The target is the ribosome maturation factor RimM from Propionimicrobium.

Target sequence: MGFEMTEVIVAKIGRAHGIRGDFFIDLRTDEPELRFKVGEKLKIQGEKIFREVTANRKQGNRLVLHLQGIDDRNLSEALTGKLLFAEVGDESPADPEEFYDRQLIGLQLLASEGENLGEITEVWHAPAQDILVAGEIAVPFVSELVERIDLGSKSAVLTDKGSQVVGR

Starting minibinder sequence: SDEDYTEERLKAFFLKNRDEFSDEFREVFSTLLFEPGGGEERKNGKMSSRLVRLLWRFLQGYLAVARAQ

A model of the two together, with the target as the first chain:
Amino acid sequence: MGFEMTEVIVAKIGRAHGIRGDFFIDLRTDEPELRFKVGEKLKIQGEKIFREVTANRKQGNRLVLHLQGIDDRNLSEALTGKLLFAEVGDESPADPEEFYDRQLIGLQLLASEGENLGEITEVWHAPAQDILVAGEIAVPFVSELVERIDLGSKSAVLTDKGSQVVGR
Amino acid sequence: SDEDYTEERLKAFFLKNRDEFSDEFREVFSTLLFEPGGGEERKNGKMSSRLVRLLWRFLQGYLAVARAQ
């Protein structure tokens, strides 16, 4: 029951830039500020290991990267055309406190002490907050009432108060 | 029956008891019930009678917990 990781394509490696192993990339992600931040780990197509991003910068309207261990032009030239992969957890919105309906529907609603209250089958949307519906229970999705969403165990856990309010 | 559960009655029930909800819950639930932001329509449209009944039951549970203190 551990956290599952997925590899996604984030870029295609372009031309080498300079003599120290830098290279241009062509973006394959809508989140370049997240994916190419210094310290992030990326895998080059065909390799088994992840390499740390050690530099990034814009040059015109393109990004230039340096990856750990790719330290001269011969190495970076050999990479032209290869894909870069990032390791991601279960898909989530950019805001960590937001969830897509597809992530919420199917989760088991749990009382704070662990009683299973039923599967969430409907999410009713309002401008400020959503309503989770499981069987005969409707619960506003607010921190007072919902303690956490655990996508790994496929559960939505109520707070003590949320549990008391729904009679559990 | 579900046919007796309308948004108008849910709103009235909420407003009658509003002082018994926490400040945070009152604000969120008011926004849910009373079309915010200049009257923009809710994504799901009008609440079904079943959803209204379930929310009414929820509010009754909330009040029971609050009153038991």
């Amino acid at each position: 029951m551990g956290f599952e990781m997925t590899e996604v394509i984030v870029a295609k490696i372009g031309r080498a830039h300079g003599i120290r192993g830098d290279f241009f990339i062509d973006l394959r992600t809508d989140e370049p500020e997240l994916r190419f931040k210094v310290g992030e780990k990326l895998k080059i197509q065909g390799e088994k290991i992840f390499r740390e991003v050690t530099a990034n910068r814009k040059q015109g309207n393109r990004l230039v990267l340096h990856l750990q261990g790719i330290d001269d032009r011969n190495l970076s030239e050999a990479l032209t055309g290869k894909l870069l992969f990032a390791e991601v957890g279960d898909e989530s919105p950019a805001d960590p406190e937001e969830f897509y309906d597809r992530q919420l529907i199917g989760l088991q609603l749990l009382a704070s002490e662990g009683e299973n209250l039923g599967e969430i089958t409907e999410v009713w949307h309002a401008p400020a907050q959503d309503i989770l519906v499981a069987g005969e229970i409707a619960v506003p999705f607010v921190s007072e009432l919902v303690e956490r969403i655990d996508l790994g165990s496929k559960s939505a856990v109520l707070t003590d108060k949320g549990s008391q309010v729904v009679g559990r | 029956s579900d046919e007796d559960y309308t948004e108008e009655r849910l709103k009235a029930f909420f407003l009658k008891n509003r002082d018994e909800f926490s400040d945070e819950f009152r604000e969120v639930f008011s926004t849910l019930l009373f079309e915010p932001g200049g009257g923009e329509e809710r994504k799901n449209g009008k609440m079904s009678s079943r959803l209204v009944r379930l929310l009414w039951r929820f509010l009754q549970g909330y009040l029971a917990v609050a009153r038991a203190q």

All structures and outcomes here are computed predictions, and none has been measured.

## Variant 1: Arg57Glu

In the binder's third helix, Arg57 forms a salt bridge with target Glu136 and a hydrogen bond to its backbone. What does reversing the charge with glutamate do?

Result: Predicted binding is about the same, so the starting design remains the incumbent, the best design so far. Glu57 finds no steady partner, which suggests that the arginine's bonds are dispensable.

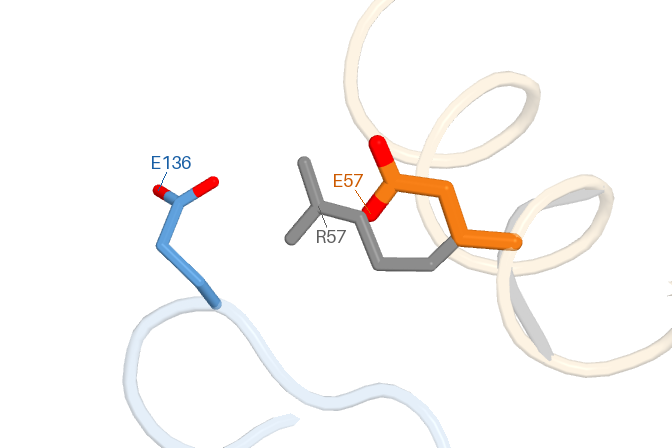
Arg57Glu beside target Glu136, with the old side chain gray, the new one orange and the target blue. Dashes in these pictures mark polar contacts in a single prediction; only those that persist from model to model count as bonds in the text.

## Variant 2: Leu54Phe

Binder Leu54, in helix 3, rests against target Glu136 and Ala138. How does a larger, aromatic phenylalanine fare?

Result: The variant is far less likely to bind, by the model, and is set aside. Phe54 keeps these neighbors and adds target Trp124, but binder Met47 loses Trp124, and binder Arg50 trades target Gly135 and Glu136 for Glu122. The ring may be too bulky to fit without disturbing its surroundings.

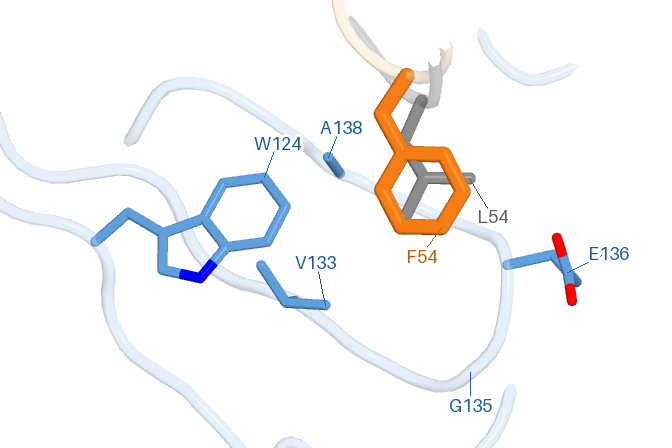
Leu54Phe among target Trp124, Glu136 and Ala138.

## Variant 3: Leu54Ile

What if binder Leu54, against the same target Glu136 and Ala138, becomes its isomer isoleucine?

Result: Predicted binding is essentially unchanged, and the incumbent stays. Ile54 keeps these contacts and reaches target Trp124, while other contacts shuffle, including the loss of target Ile131 by binder Leu32 and Leu55. The site seems to accept different branching when size and hydrophobicity are preserved.

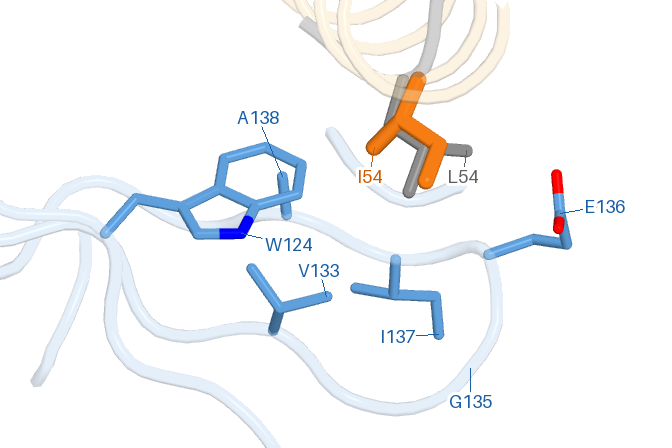
Leu54Ile with target Trp124, Val133, Glu136 and Ala138.

## Variant 4: Val65Gly

Late in helix 3, binder Val65 lies against target Gln164 and Val165. What follows when glycine removes the side chain?

Result: Predicted binding is much weaker, so valine stays. Gly65 only grazes Gln164, the binder shifts, and its Tyr62 loses hydrogen bonds to target Glu144 and Lys161. Valine probably steadies this end of the interface, and flexible glycine may also loosen the helix.

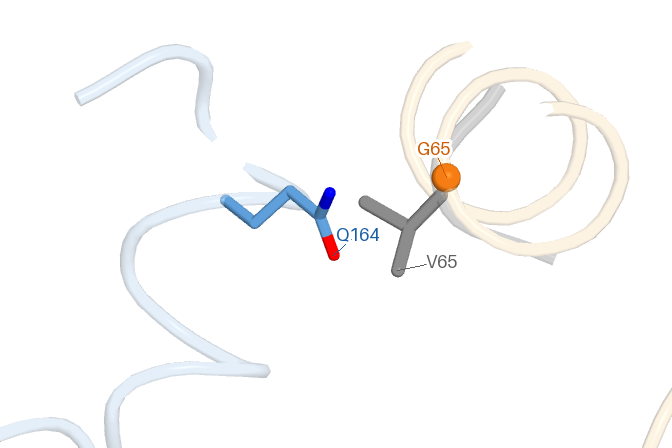
Val65Gly near target Gln164, with the old binder laid onto the new pose.

## Variant 5: Arg42Glu

Arg42 sits in a binder loop and just brushes target Trp124. Does a negative charge here matter?

Result: By the model, the variant is about as likely to bind, and it is not kept. Glu42 has no lasting contact with the target, consistent with a peripheral position.

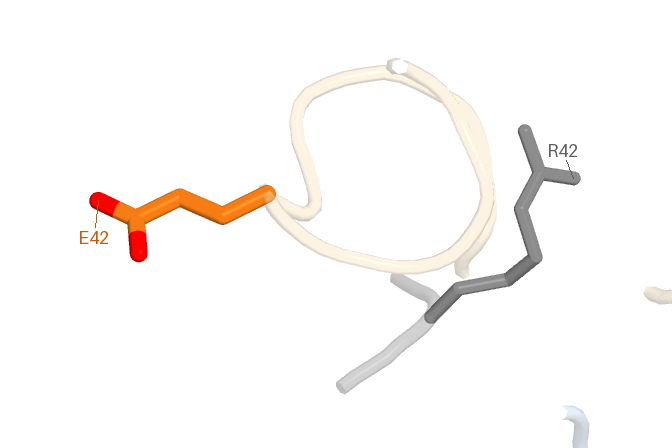
Arg42Glu, with the old binder laid onto the new pose and no target residue close enough to draw.

## Variant 6: Arg50Asp

Binder Arg50, in helix 3, hydrogen-bonds to the backbone of target Gly135 and forms a salt bridge with Glu136. What happens with a short, acidic aspartate?

Result: Predicted binding holds level, and the incumbent stands. Asp50 makes no steady target contact, while binder Arg42 gains one with target Pro127. Arg50's bonds may add little because water competes for such polar groups.

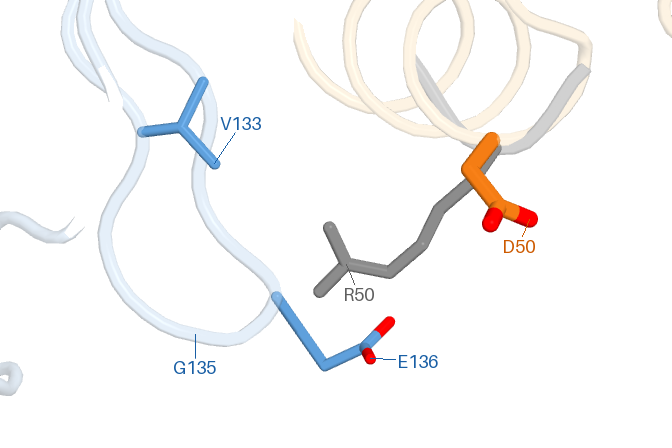
Arg50Asp beside target Val133, Gly135 and Glu136.

## Variant 7: Gly61Tyr

Binder Gly61, in helix 3, scarcely reaches target Val165. What is the effect of placing a tyrosine there?

Result: Predicted binding is weaker, and glycine stays. Tyr61 does settle against Val165, and among other shifts binder Arg50 moves its salt bridge from target Glu136 to Glu122. The contacts do not explain the decline, though the large ring may be awkward to accommodate.

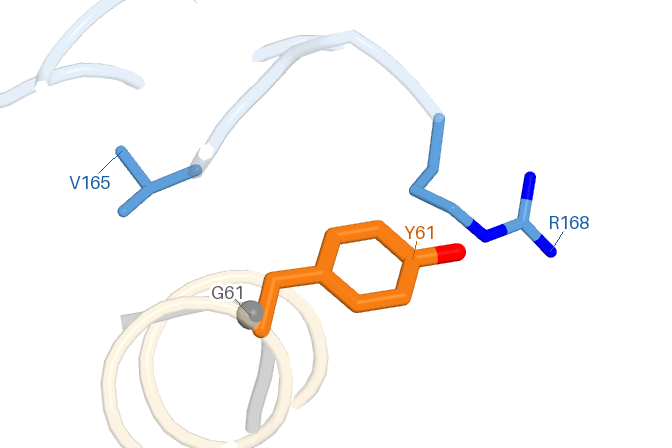
Gly61Tyr near target Val165 and Arg168, with the old binder laid onto the new pose.

## Variant 8: Arg57Lys

Binder Arg57 engages both the side chain and the backbone of target Glu136. How does lysine, also positive, compare?

Result: The model finds binding about equally likely, so the incumbent remains. Lys57 retains the backbone hydrogen bond without the salt bridge. Together with Arg57Glu, this suggests that charge matters little here.

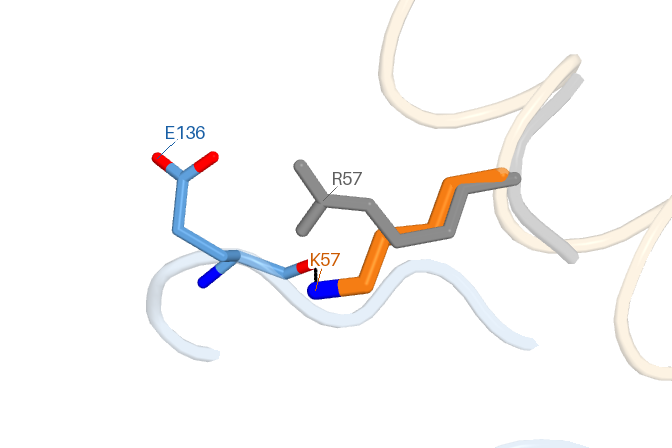
Arg57Lys next to target Glu136.

## Variant 9: Leu54Glu

Binder Leu54 presents a nonpolar side chain to target Glu136 and Ala138. What does glutamate do in its place?

Result: Predicted binding is far weaker, and the change is dropped. The binder cannot be placed reliably on the target, so no new contacts can be read. Partly burying a negative charge beside acidic Glu136 is a likely cause.

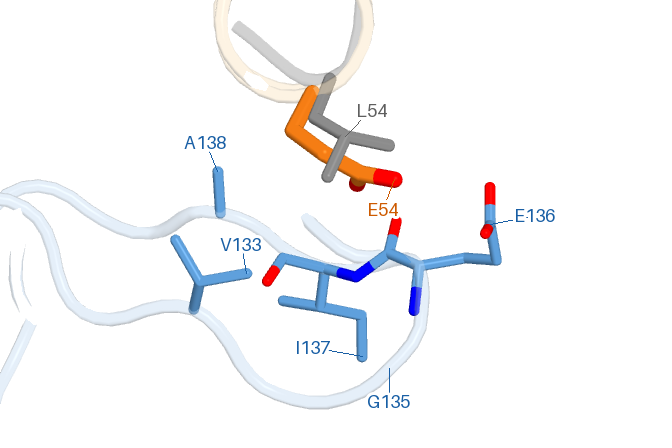
Leu54Glu laid onto the incumbent's pose, near target Val133, Glu136 and Ala138.

## Variant 10: Thr31Val

In helix 2, binder Thr31 meets target Ala128. Valine has a similar shape, with a methyl replacing the hydroxyl. Does the swap register?

Result: Predicted binding is much the same, and threonine stays. Val31 still meets Ala128, and binder Leu32 gains target Gln129. The hydroxyl appears unnecessary for this contact.

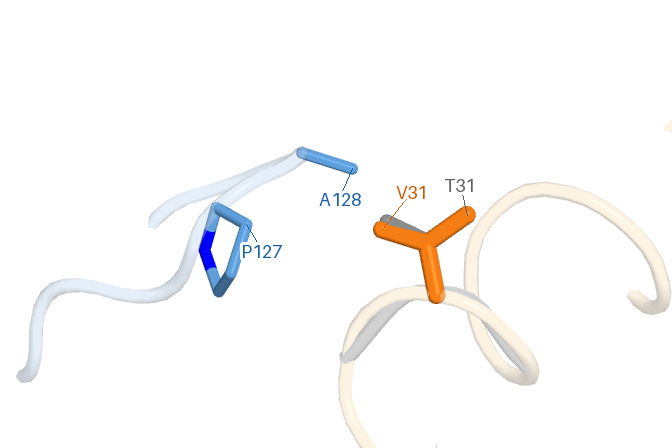
Thr31Val by target Pro127 and Ala128, with the old binder laid onto the new pose.

## Variant 11: Arg53Ile

Binder Arg53, in helix 3, also forms a salt bridge with target Glu136. What comes of substituting nonpolar isoleucine?

Result: The variant ties with the incumbent in predicted binding and is not adopted. Ile53 has no steady target partner, and some nearby contacts rearrange. Each arginine around Glu136 seems individually expendable, perhaps because the others remain.

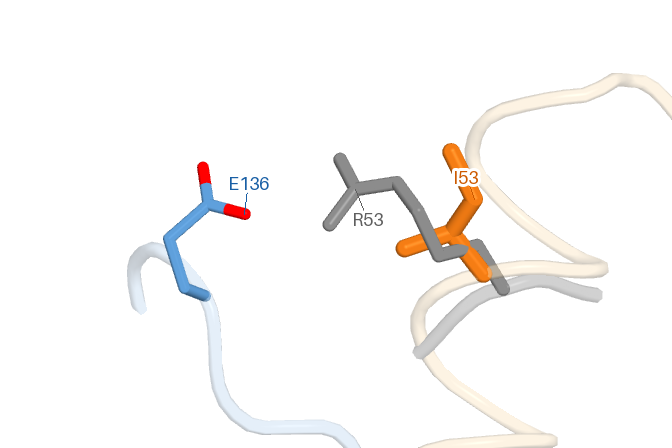
Arg53Ile alongside target Glu136.

## Variant 12: Leu55Glu

Binder Leu55, in helix 3, leans on target Ile131. How does the design respond to glutamate here?

Result: By the model, it is much less likely to bind, and leucine stays. No dependable arrangement of the complex emerges. Glutamate would probably have to shed water against a hydrophobic surface that offers no compensating charge.

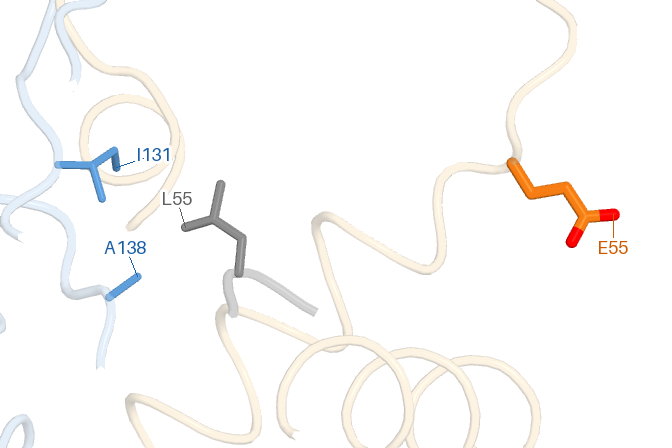
Leu55Glu laid onto the incumbent's pose, with target Ile131 and Ala138.

## Variant 13: Gly45Leu

Gly45, in the binder's loop, makes glancing contact with target Trp124. What does a leucine side chain do here?

Result: Predicted binding hardly moves, leaving the incumbent in place. Leu45 only skims target Trp124, His125 and Pro127, probably burying too little surface to matter.

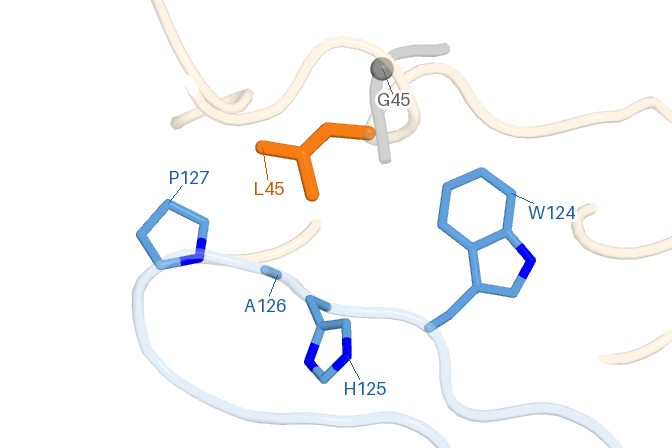
Gly45Leu near target Trp124, His125, Ala126 and Pro127.

## Variant 14: Arg50Gln

What if binder Arg50, bonded to target Gly135 and Glu136, becomes neutral glutamine?

Result: Binding is about as likely as before, by the model, and the change is not carried forward. Gln50 holds no steady target contact. As with aspartate, losing the arginine's bonds seems to cost little.

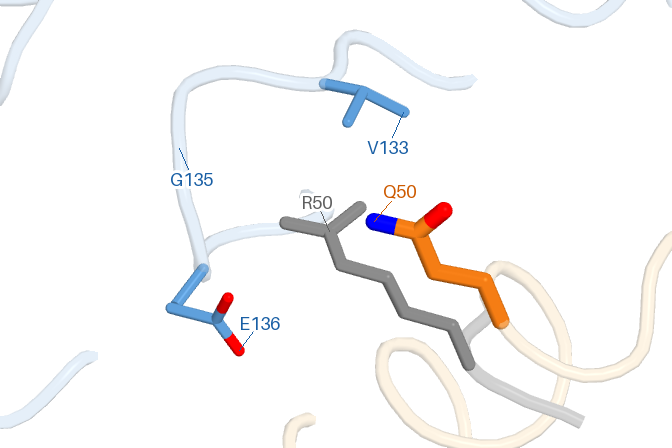
Arg50Gln with target Val133, Gly135 and Glu136.

## Variant 15: Leu51Gln

Binder Leu51, in helix 3, sits against target Trp124. How does polar glutamine fare beside that ring?

Result: Predicted binding is stronger, and this variant becomes the incumbent. Gln51 still lies on Trp124, and binder Glu40 gains a backbone-to-backbone hydrogen bond with target His125. Helix 2 gains contacts with target Val142 and Pro127 but loses others with Pro140, Ala128 and Ile131. Glutamine may preserve the ring contact while letting the loop settle along the target's strand.

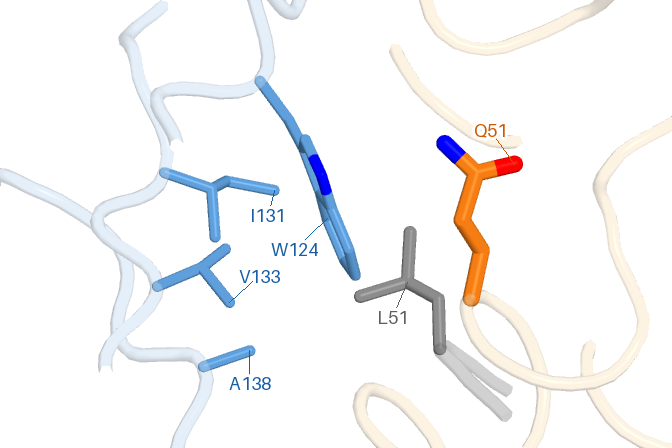
Leu51Gln among target Trp124, Ile131, Val133 and Ala138.

## Variant 16: Gly39Leu

In the incumbent, now carrying Leu51Gln, loop residue Gly39 lightly brushes target His125 and Pro127. What happens when it becomes leucine?

Result: The variant is more likely to bind, by the model, and takes over as incumbent. Leu39 rests on target Trp124. Binder Phe25 gains target Val142 and Glu144, and binder Phe29 regains Pro140, although binder Ser22 and Tyr62 lose hydrogen bonds to Glu144. The added nonpolar contact plausibly outweighs those losses.

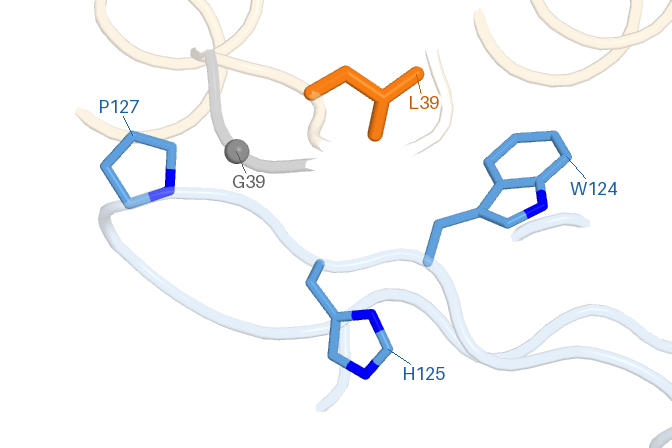
Gly39Leu beside target Trp124, His125 and Pro127.

## Variant 17: Glu24Gln

The incumbent carries Leu51Gln and Gly39Leu. Its Glu24, in helix 2, lies close to target Glu144. What does exchanging the acid for an amide do?

Result: Predicted binding strengthens, and the change joins the incumbent. Gln24 nestles against target Val142. The likely reason is that glutamine removes repulsion between negative charges while keeping nearly the same shape.

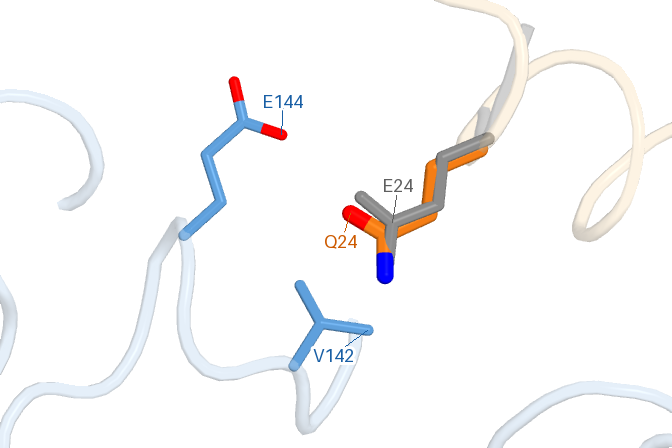
Glu24Gln near target Val142 and Glu144.

## Variant 18: Phe58Asp

Binder Phe58, in helix 3, contacts target Val139, Pro140, Leu145 and Val165. What is the outcome with aspartate?

Result: Predicted binding is far weaker, so phenylalanine stays. The model finds no trustworthy placement for the binder. A small, charged side chain presumably cannot cover the hydrophobic patch that the ring occupies.

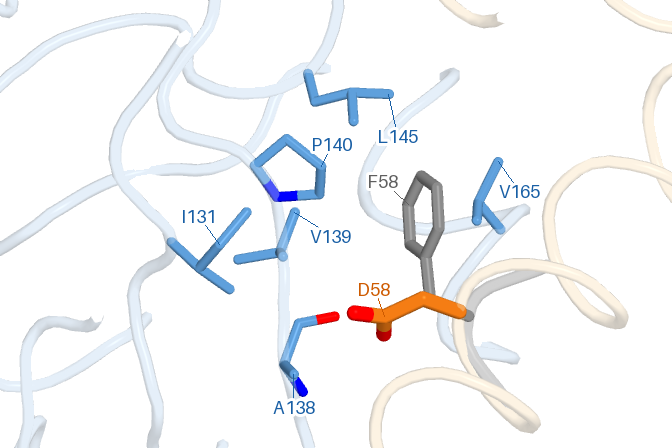
Phe58Asp laid onto the incumbent's pose, among target Val139, Pro140, Leu145 and Val165.

## The best design

The best design combines Glu24Gln, Gly39Leu and Leu51Gln. Its interface is modelled with confidence, and its predicted binding is far stronger than that of the starting design.

Final sequence: SDEDYTEERLKAFFLKNRDEFSDQFREVFSTLLFEPGGLEERKNGKMSSRQVRLLWRFLQGYLAVARAQ

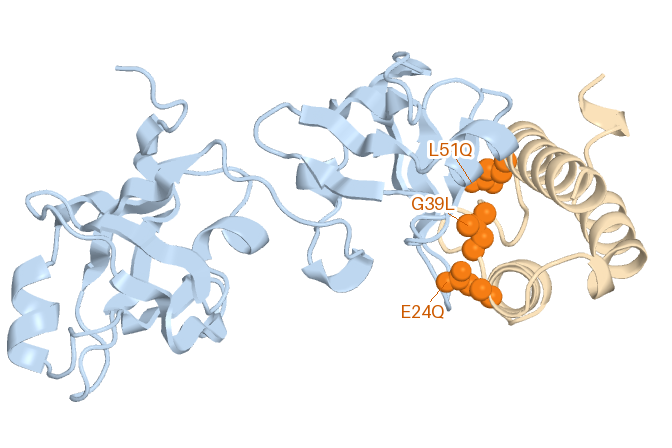
The whole final complex, with the target pale blue, the binder pale orange and the side chains that differ from the start as orange spheres.

## What this target wants

The predictions favor a hydrophobic face on binder helix 3. It has an aromatic Phe58 against target Val139, Pro140, Leu145 and Val165, leucine or isoleucine at binder position 54, a nonpolar Leu55 near target Ile131 and Trp124, and Val65 against target Gln164 and Val165.

Around target Trp124, they favor glutamine at binder position 51 and leucine at 39. Leu39's own contact does not persist in the final model, where binder Glu40 and Glu41 hydrogen-bond to target His125, so its benefit may lie partly in shaping the loop. On helix 2, neutral Gln24 is preferred to an acid near target Glu144, while binder Phe25 and Phe29 cover target Pro140.

The predictions disfavor acidic residues at binder positions 54, 55 and 58, bulky rings at 54 and 61, and glycine at 65. The changes tried at 31, 42 and 45 make little difference. Binder Arg50, Arg53 and Arg57 can each be replaced singly with little predicted effect, so their salt bridges appear to matter less than a well-fitted nonpolar surface.